# Designing a minibinder against translation initiation factor IF-3

The starting design is a helical minibinder of 88 residues. It rests its third and fourth helices against translation initiation factor IF-3 from Bacillota, covering several strands, nearby loops and part of a helix.

Target sequence: MFTRRFFCGGVIIKELLINEEIRAKDVRLIDAEGNQIGVVPISRALEMANEKKLDLVNISPNANPPVCKILDYGKYRYDSLKKEKESRKNKKL

Starting binder sequence: SDEKRAILREIVDLMEETVNELEAEAKKKGRGIGLVRSAKEKYRRVKRMVENGDSLEKIKEVMLDFALLTIKELPDLAIRIFPLIDNL

All structures and binding effects described here are computed predictions, and none has been measured.

From helix 3, the binder's Leu68, Ile71 and Lys72 meet the target around Ile30 and the loop from Gly34 to Gln36. From helix 4, the binder's Ile79 and Phe82 lie against the target's Ile59, while its Asp86 reaches the target's loop at Pro61 and Asn62.

Each variant is made from the running best, initially the starting design, and compared with it. Swaps are always in the binder.

## Glutamate in place of Leu68, glutamine in place of Ile71

Leu68 packs against the target's Gln36 and shares a backbone hydrogen bond with it, while Ile71 touches the target's Ile30 and Lys69. With both swaps, predicted affinity falls sharply, and no reliable pose emerges. Polar side chains probably suit this partly hydrophobic surface poorly.

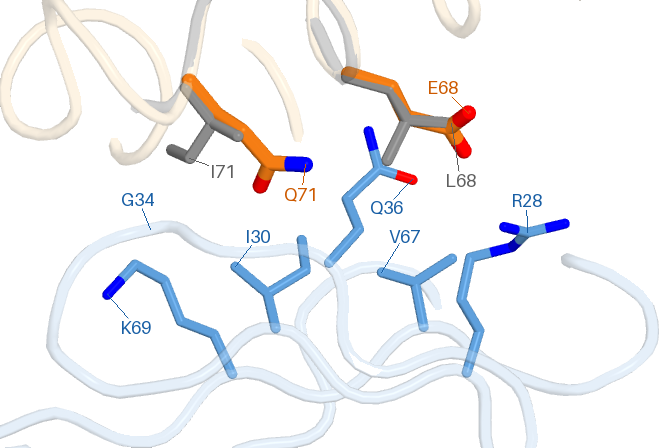
Glu68 and Gln71, overlaid on the earlier pose near the target's Ile30, Gln36 and Lys69, with old side chains gray, new ones orange and target residues blue. Dashes in these pictures mark polar contacts in a single prediction; only those that persist from model to model count as bonds in the text.

## Lysine in place of Glu3, glutamate in place of Leu68

Glu3, in helix 1, has no lasting contact with the target, whereas Leu68 sits against its Gln36. The modelled interaction gets much weaker, and the binder's placement becomes uncertain. Glu68 is the likelier cause, since it brings a charge into the interface.

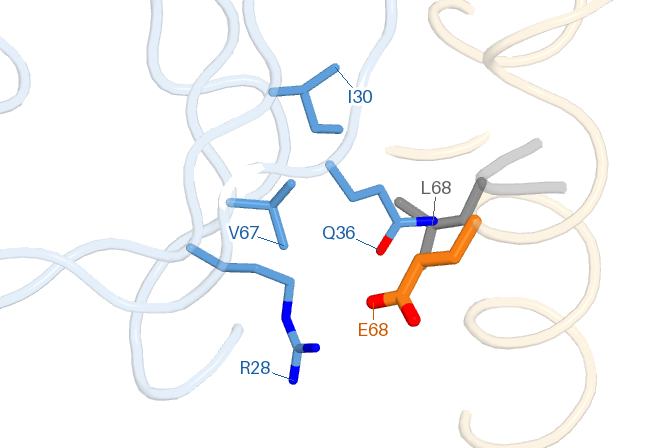
Glutamate in place of Leu68, beside the target's Arg28, Ile30 and Gln36.

## Tyrosine in place of Glu3 and of Ile71

Of these two residues, only Ile71 holds steady contacts, with the target's Ile30 and Lys69. The pair is predicted to diminish binding greatly, leaving no dependable pose. A tyrosine ring may be too large for the space that isoleucine fills.

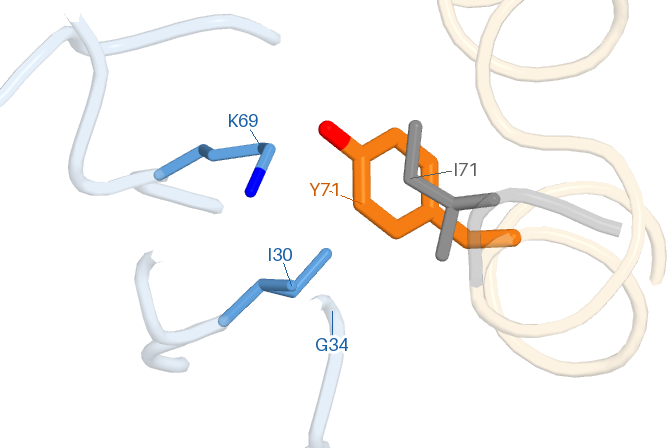
Tyrosine in place of Ile71, near the target's Ile30, Gly34 and Lys69.

## Asparagine in place of Leu68, aspartate in place of Lys72

Both old residues grip one target loop: Leu68 at Gln36, and Lys72 by packing against Gly34 and hydrogen bonding to Asn35. Predicted affinity falls steeply, and the complex has no clear arrangement. The shorter, polar replacements may lose these contacts, and aspartate also puts negative charge near the target's Glu33.

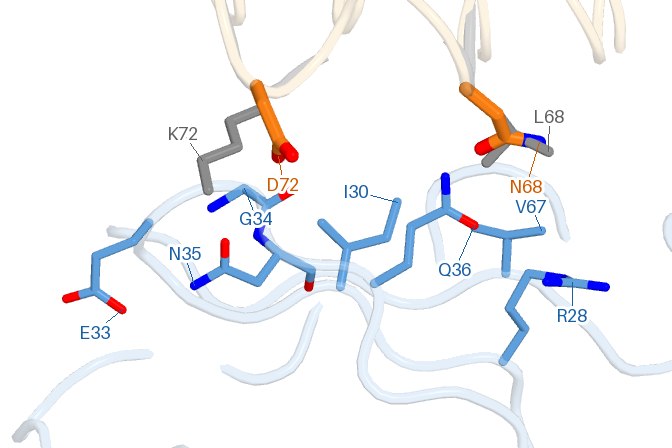
Asn68 and Asp72, overlaid on the earlier pose beside the target's loop from Glu33 to Gln36.

## Aspartate in place of Glu3, tyrosine in place of Lys72

Glu3 lies outside the interface, while Lys72 engages the target's Gly34 and Asn35. The modelled interaction gets far weaker, with no trustworthy pose. The swap at position 3 is mild, so suspicion falls on tyrosine, which lacks lysine's flexibility and charged tip.

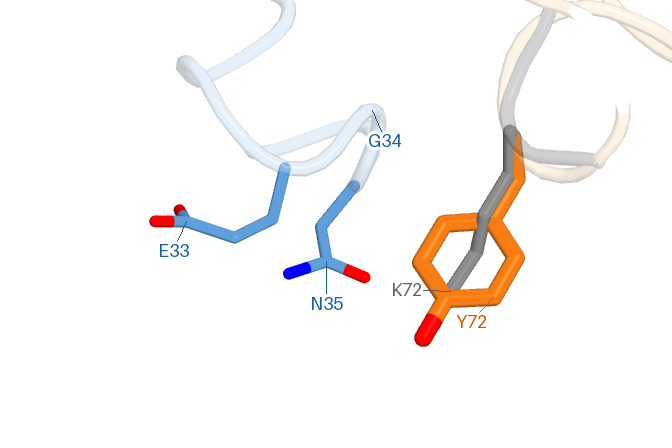
Tyrosine in place of Lys72, overlaid on the earlier pose near the target's Glu33, Gly34 and Asn35.

## Glutamine in place of Glu10, alanine in place of Leu68

Glu10 only grazes the target's Val11, and Leu68 rests on its Gln36. These swaps are predicted to diminish binding severely, and the binder finds no settled position. Alanine removes most of leucine's packing surface, so size may matter here as well as polarity.

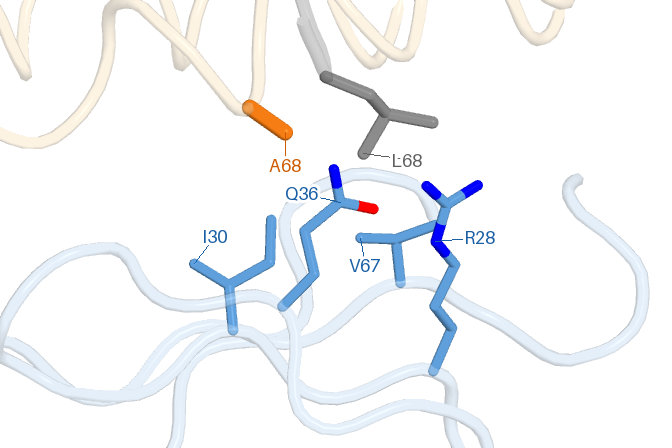
Alanine in place of Leu68, with the target's Ile30, Gln36 and Val67.

## Tyrosine in place of Leu68, isoleucine in place of Pro83

Leu68 contacts the target's Gln36, while Pro83, in helix 4, just brushes its Ile59 and Tyr76. Predicted affinity rises greatly, and this variant becomes the running best.

The pose shifts. Tyr68 gives up the backbone hydrogen bond but covers the target's Ile30 as well as Gln36, and Ile83 packs against the target's Leu16. The binder's Phe82 also gains the target's Ile30, while Ile79 and Arg80 lose their packing against the target's Leu71 and Lys83, respectively. Broader hydrophobic burial is a plausible reason, and replacing proline may also steady the helix. Neither swap can take the credit alone.

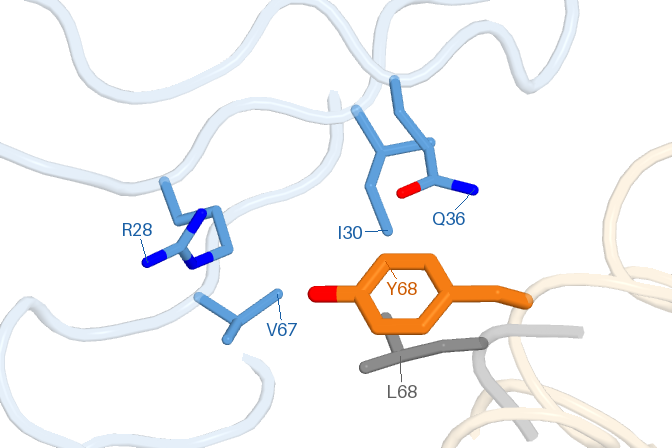
Tyrosine in place of Leu68, next to the target's Arg28, Ile30 and Gln36.

## Asparagine in place of Leu77, histidine in place of Asp86

Leu77 has no regular target partner. Asp86 packs along the target's Ser60 to Asn62 and hydrogen bonds with Asn62 and Ala63, including their backbone. The modelled interaction gets much weaker.

Asn77 gains a hydrogen bond to the target's Lys83. His86 keeps a hydrogen bond to the target's Asn62, but loses the backbone bonds and the Ser60 contact. A small carboxylate is well suited to accepting bonds from a loop's backbone amides, and histidine probably cannot reproduce that fit.

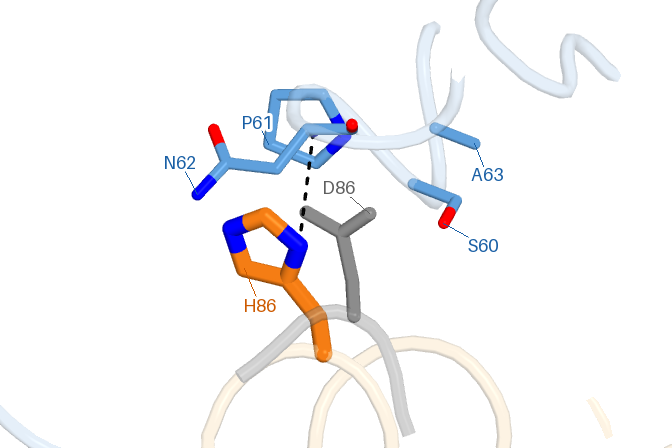
Histidine in place of Asp86, at the target's Ser60, Pro61, Asn62 and Ala63.

## Methionine in place of Tyr68, glutamine in place of Arg80

Tyr68 covers the target's Ile30 and Gln36, and Arg80 sits near the like charge of the target's Lys83. Predicted affinity falls.

Met68 keeps both partners, adds the target's Arg28 and restores the backbone bond to Gln36. Gln80 touches the target's Val11. Elsewhere, Glu10 and Phe82 gain the target's Phe7 and Val67, respectively, while Ile79 loses its contact with the target's Lys69. These contacts do not readily explain the decline.

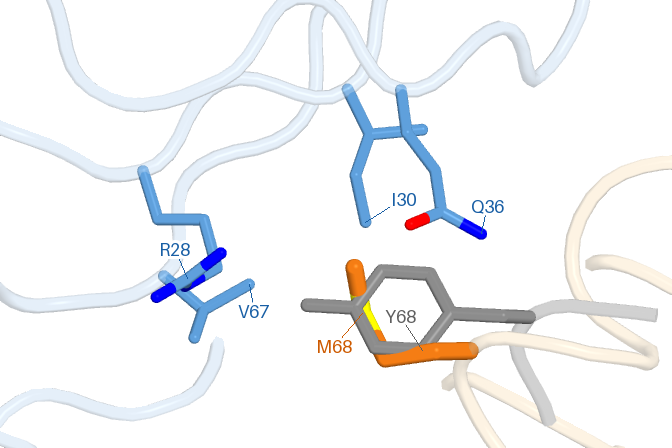
Methionine in place of Tyr68, among the target's Arg28, Ile30 and Gln36.

## Aspartate in place of Glu17, asparagine in place of Tyr68

Glu17 makes no stable target contact, while Tyr68 lies across the target's Ile30 and Gln36. The swaps are predicted to diminish binding heavily, and no convincing pose remains. Asparagine is probably too small and polar to stand in for the ring.

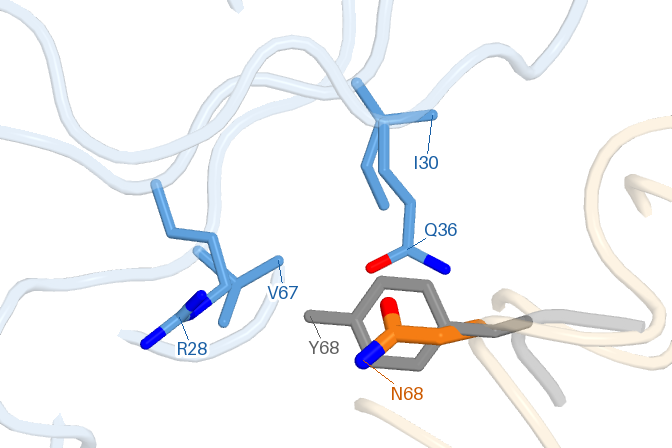
Asparagine in place of Tyr68, near the target's Ile30 and Gln36.

## Isoleucine in place of Lys72, alanine in place of Ile83

Lys72 lies along the target's Gly34 and Asn35, hydrogen bonding to the latter, and Ile83 meets the target's Leu16. The modelled interaction gets far weaker, and the docking becomes unreliable. Either swap could be responsible: isoleucine's side chain cannot hydrogen bond, and alanine has little reach.

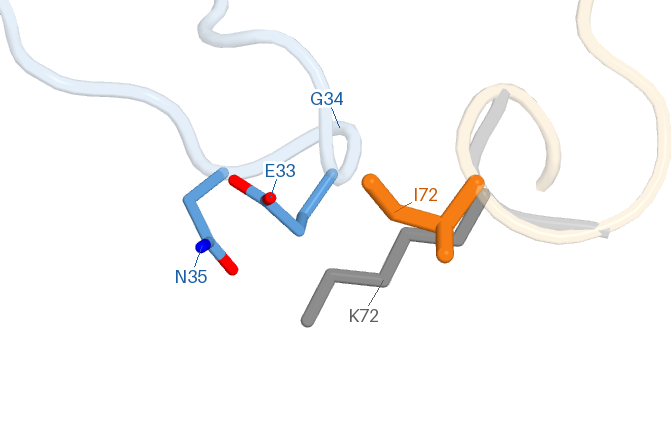
Isoleucine in place of Lys72, overlaid on the earlier pose by the target's Glu33, Gly34 and Asn35.

## Threonine in place of Ile71, asparagine in place of Phe82

Both old residues touch the target's Ile30, with Ile71 also on its Lys69 and Phe82 on its Ile59. Predicted affinity falls a long way, with no well-defined pose. Smaller, polar side chains would likely leave this central hydrophobic patch poorly covered.

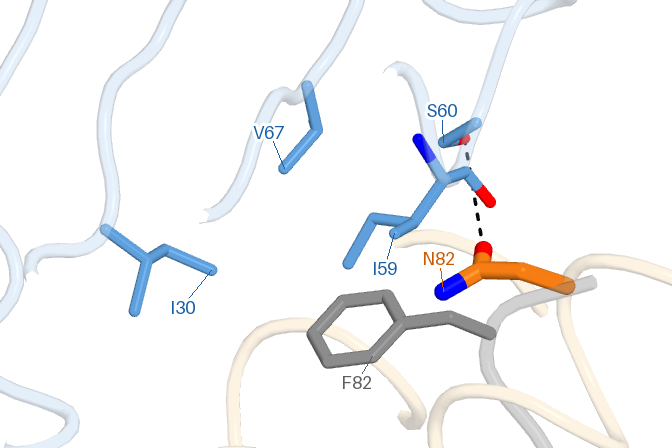
Asparagine in place of Phe82, facing the target's Ile30, Ile59 and Val67.

## Leucine in place of Tyr68 and of Asn87

Tyr68 spans the target's Ile30 and Gln36, while Asn87 has no consistent partner. The modelled interaction gets weaker.

Leu68 contacts the target's Arg28 and Gln36 and regains the backbone bond, but misses Ile30. Leu87 touches the target's Arg4, and Phe82 picks up its Val67. Since Ile83 is still present, this suggests that the tyrosine contributes in its own right, although Leu87 clouds the comparison.

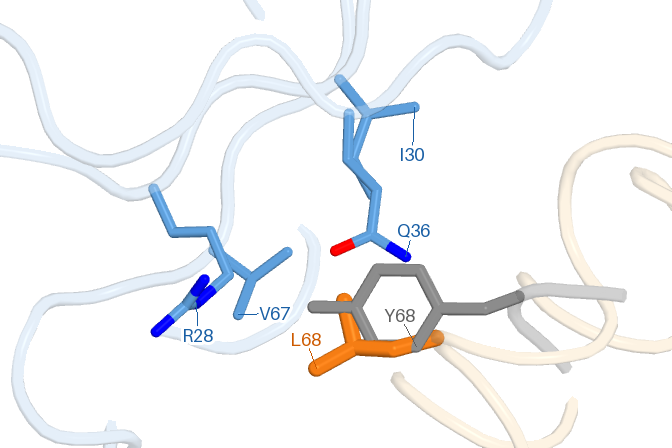
Leucine in place of Tyr68, alongside the target's Arg28, Ile30 and Gln36.

## Arginine in place of Glu10, phenylalanine in place of Ile71

Glu10 now skims the target's Gly10, and Ile71 fits against its Ile30 and Lys69. This pair is predicted to diminish binding drastically, leaving the pose unresolved. As with tyrosine, a ring may crowd position 71, though the charge reversal could also contribute.

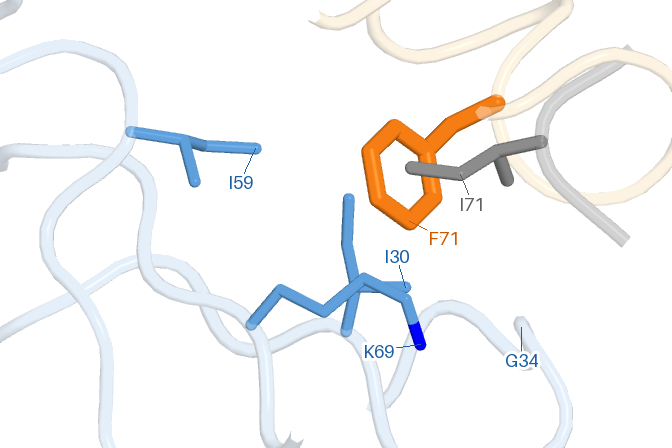
Phenylalanine in place of Ile71, near the target's Ile30, Ile59 and Lys69.

## Tryptophan in place of Ile79 and of Asp86

Ile79 packs against the target's Lys69 and Tyr76, and Asp86 bonds to the target's loop at Asn62 and Ala63. Predicted affinity falls sharply, and no credible pose is found. Such bulky rings may not fit, and tryptophan cannot accept hydrogen bonds as aspartate does.

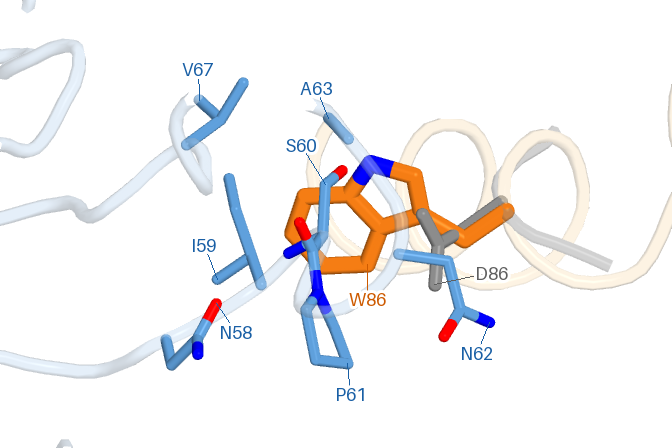
Tryptophan in place of Asp86, overlaid on the earlier pose beside the target's Ser60 to Ala63.

## Glutamate in place of Tyr68, methionine in place of Phe82

Tyr68 and Phe82 share the target's Ile30, and also touch its Gln36 and Ile59, respectively. The modelled interaction gets much weaker.

Met82 retains both of phenylalanine's partners, but Glu68 keeps only the target's Gln36. Trading a ring for a charge beside a hydrophobic patch is the likelier cause, though methionine may also pack less well.

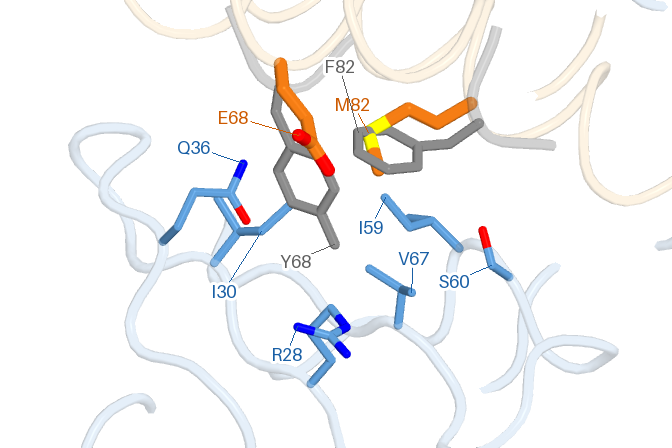
Glu68 and Met82, with the target's Ile30, Gln36 and Ile59.

## Glutamate in place of Gly34, methionine in place of Pro75

Neither the binder's Gly34, in helix 2, nor its Pro75, in helix 4, has a steady target contact. The swaps are predicted to boost binding, and this variant becomes the running best.

Glu34 remains outside the interface, while Met75 packs against the target's Lys69 and Leu71. Asp86 gains a hydrogen bond to the target's Ser60, and Ile79 lets go of the target's Lys69. Methionine's flexible, nonpolar chain plausibly fills unused space, though either swap might also stabilize its helix.

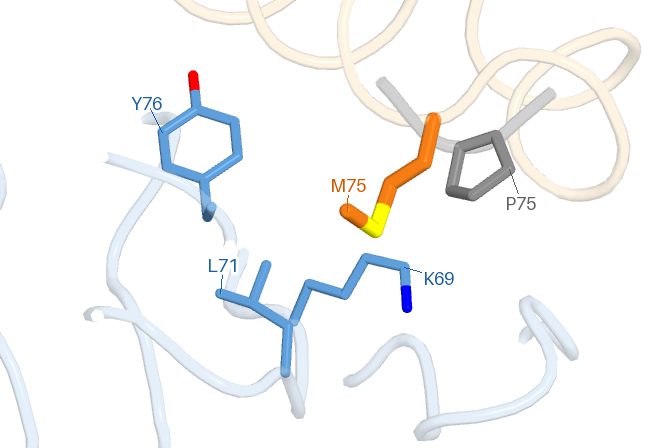
Methionine in place of Pro75, by the target's Lys69, Leu71 and Tyr76.

## The final design

The best design overall carries Glu34, Tyr68, Met75 and Ile83. Its interface is modelled with confidence, and its predicted affinity is far above that of the starting design.

Final binder sequence: SDEKRAILREIVDLMEETVNELEAEAKKKGRGIELVRSAKEKYRRVKRMVENGDSLEKIKEVMLDFAYLTIKELMDLAIRIFILIDNL

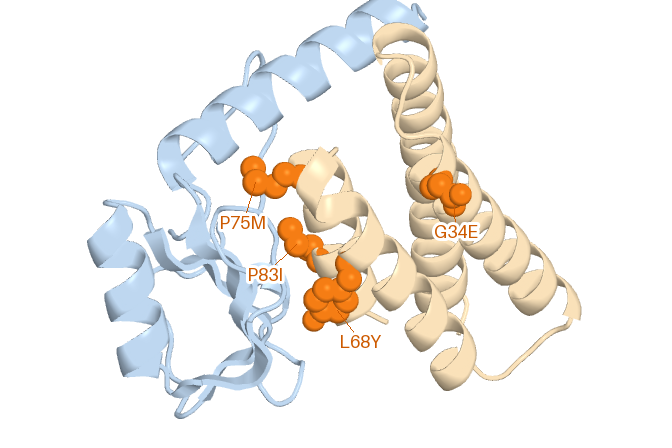
The whole final complex, with the target pale blue, the binder pale orange and side chains that differ from the start as orange spheres.

## What this target wants from a binder

The predictions favor hydrophobic cover over the target's Ile30 and Ile59, supplied by the binder's Tyr68, Ile71 and Phe82. Position 68 appears to need a large, mostly nonpolar side chain, with tyrosine the best tried, while position 71 seems to prefer a compact, branched aliphatic one. The binder's Met75, Ile79 and Ile83 extend this nonpolar surface to the target's Leu71, Tyr76 and Leu16, respectively.

At the edges, the predictions favor specific polar partners: the binder's Lys72 for the target's Asn35, and its Asp86 for the target's Ser60 to Ala63. The binder's Asp76 also forms a salt bridge with the target's Lys83 in the final model, despite lying near the target's like-charged Asp79.

They disfavor small or charged residues at binder position 68, polar or aromatic ones at 71, and replacement of Lys72 or Asp86. Because every variant pairs two swaps, these preferences are inferences, firmest where several variants agree.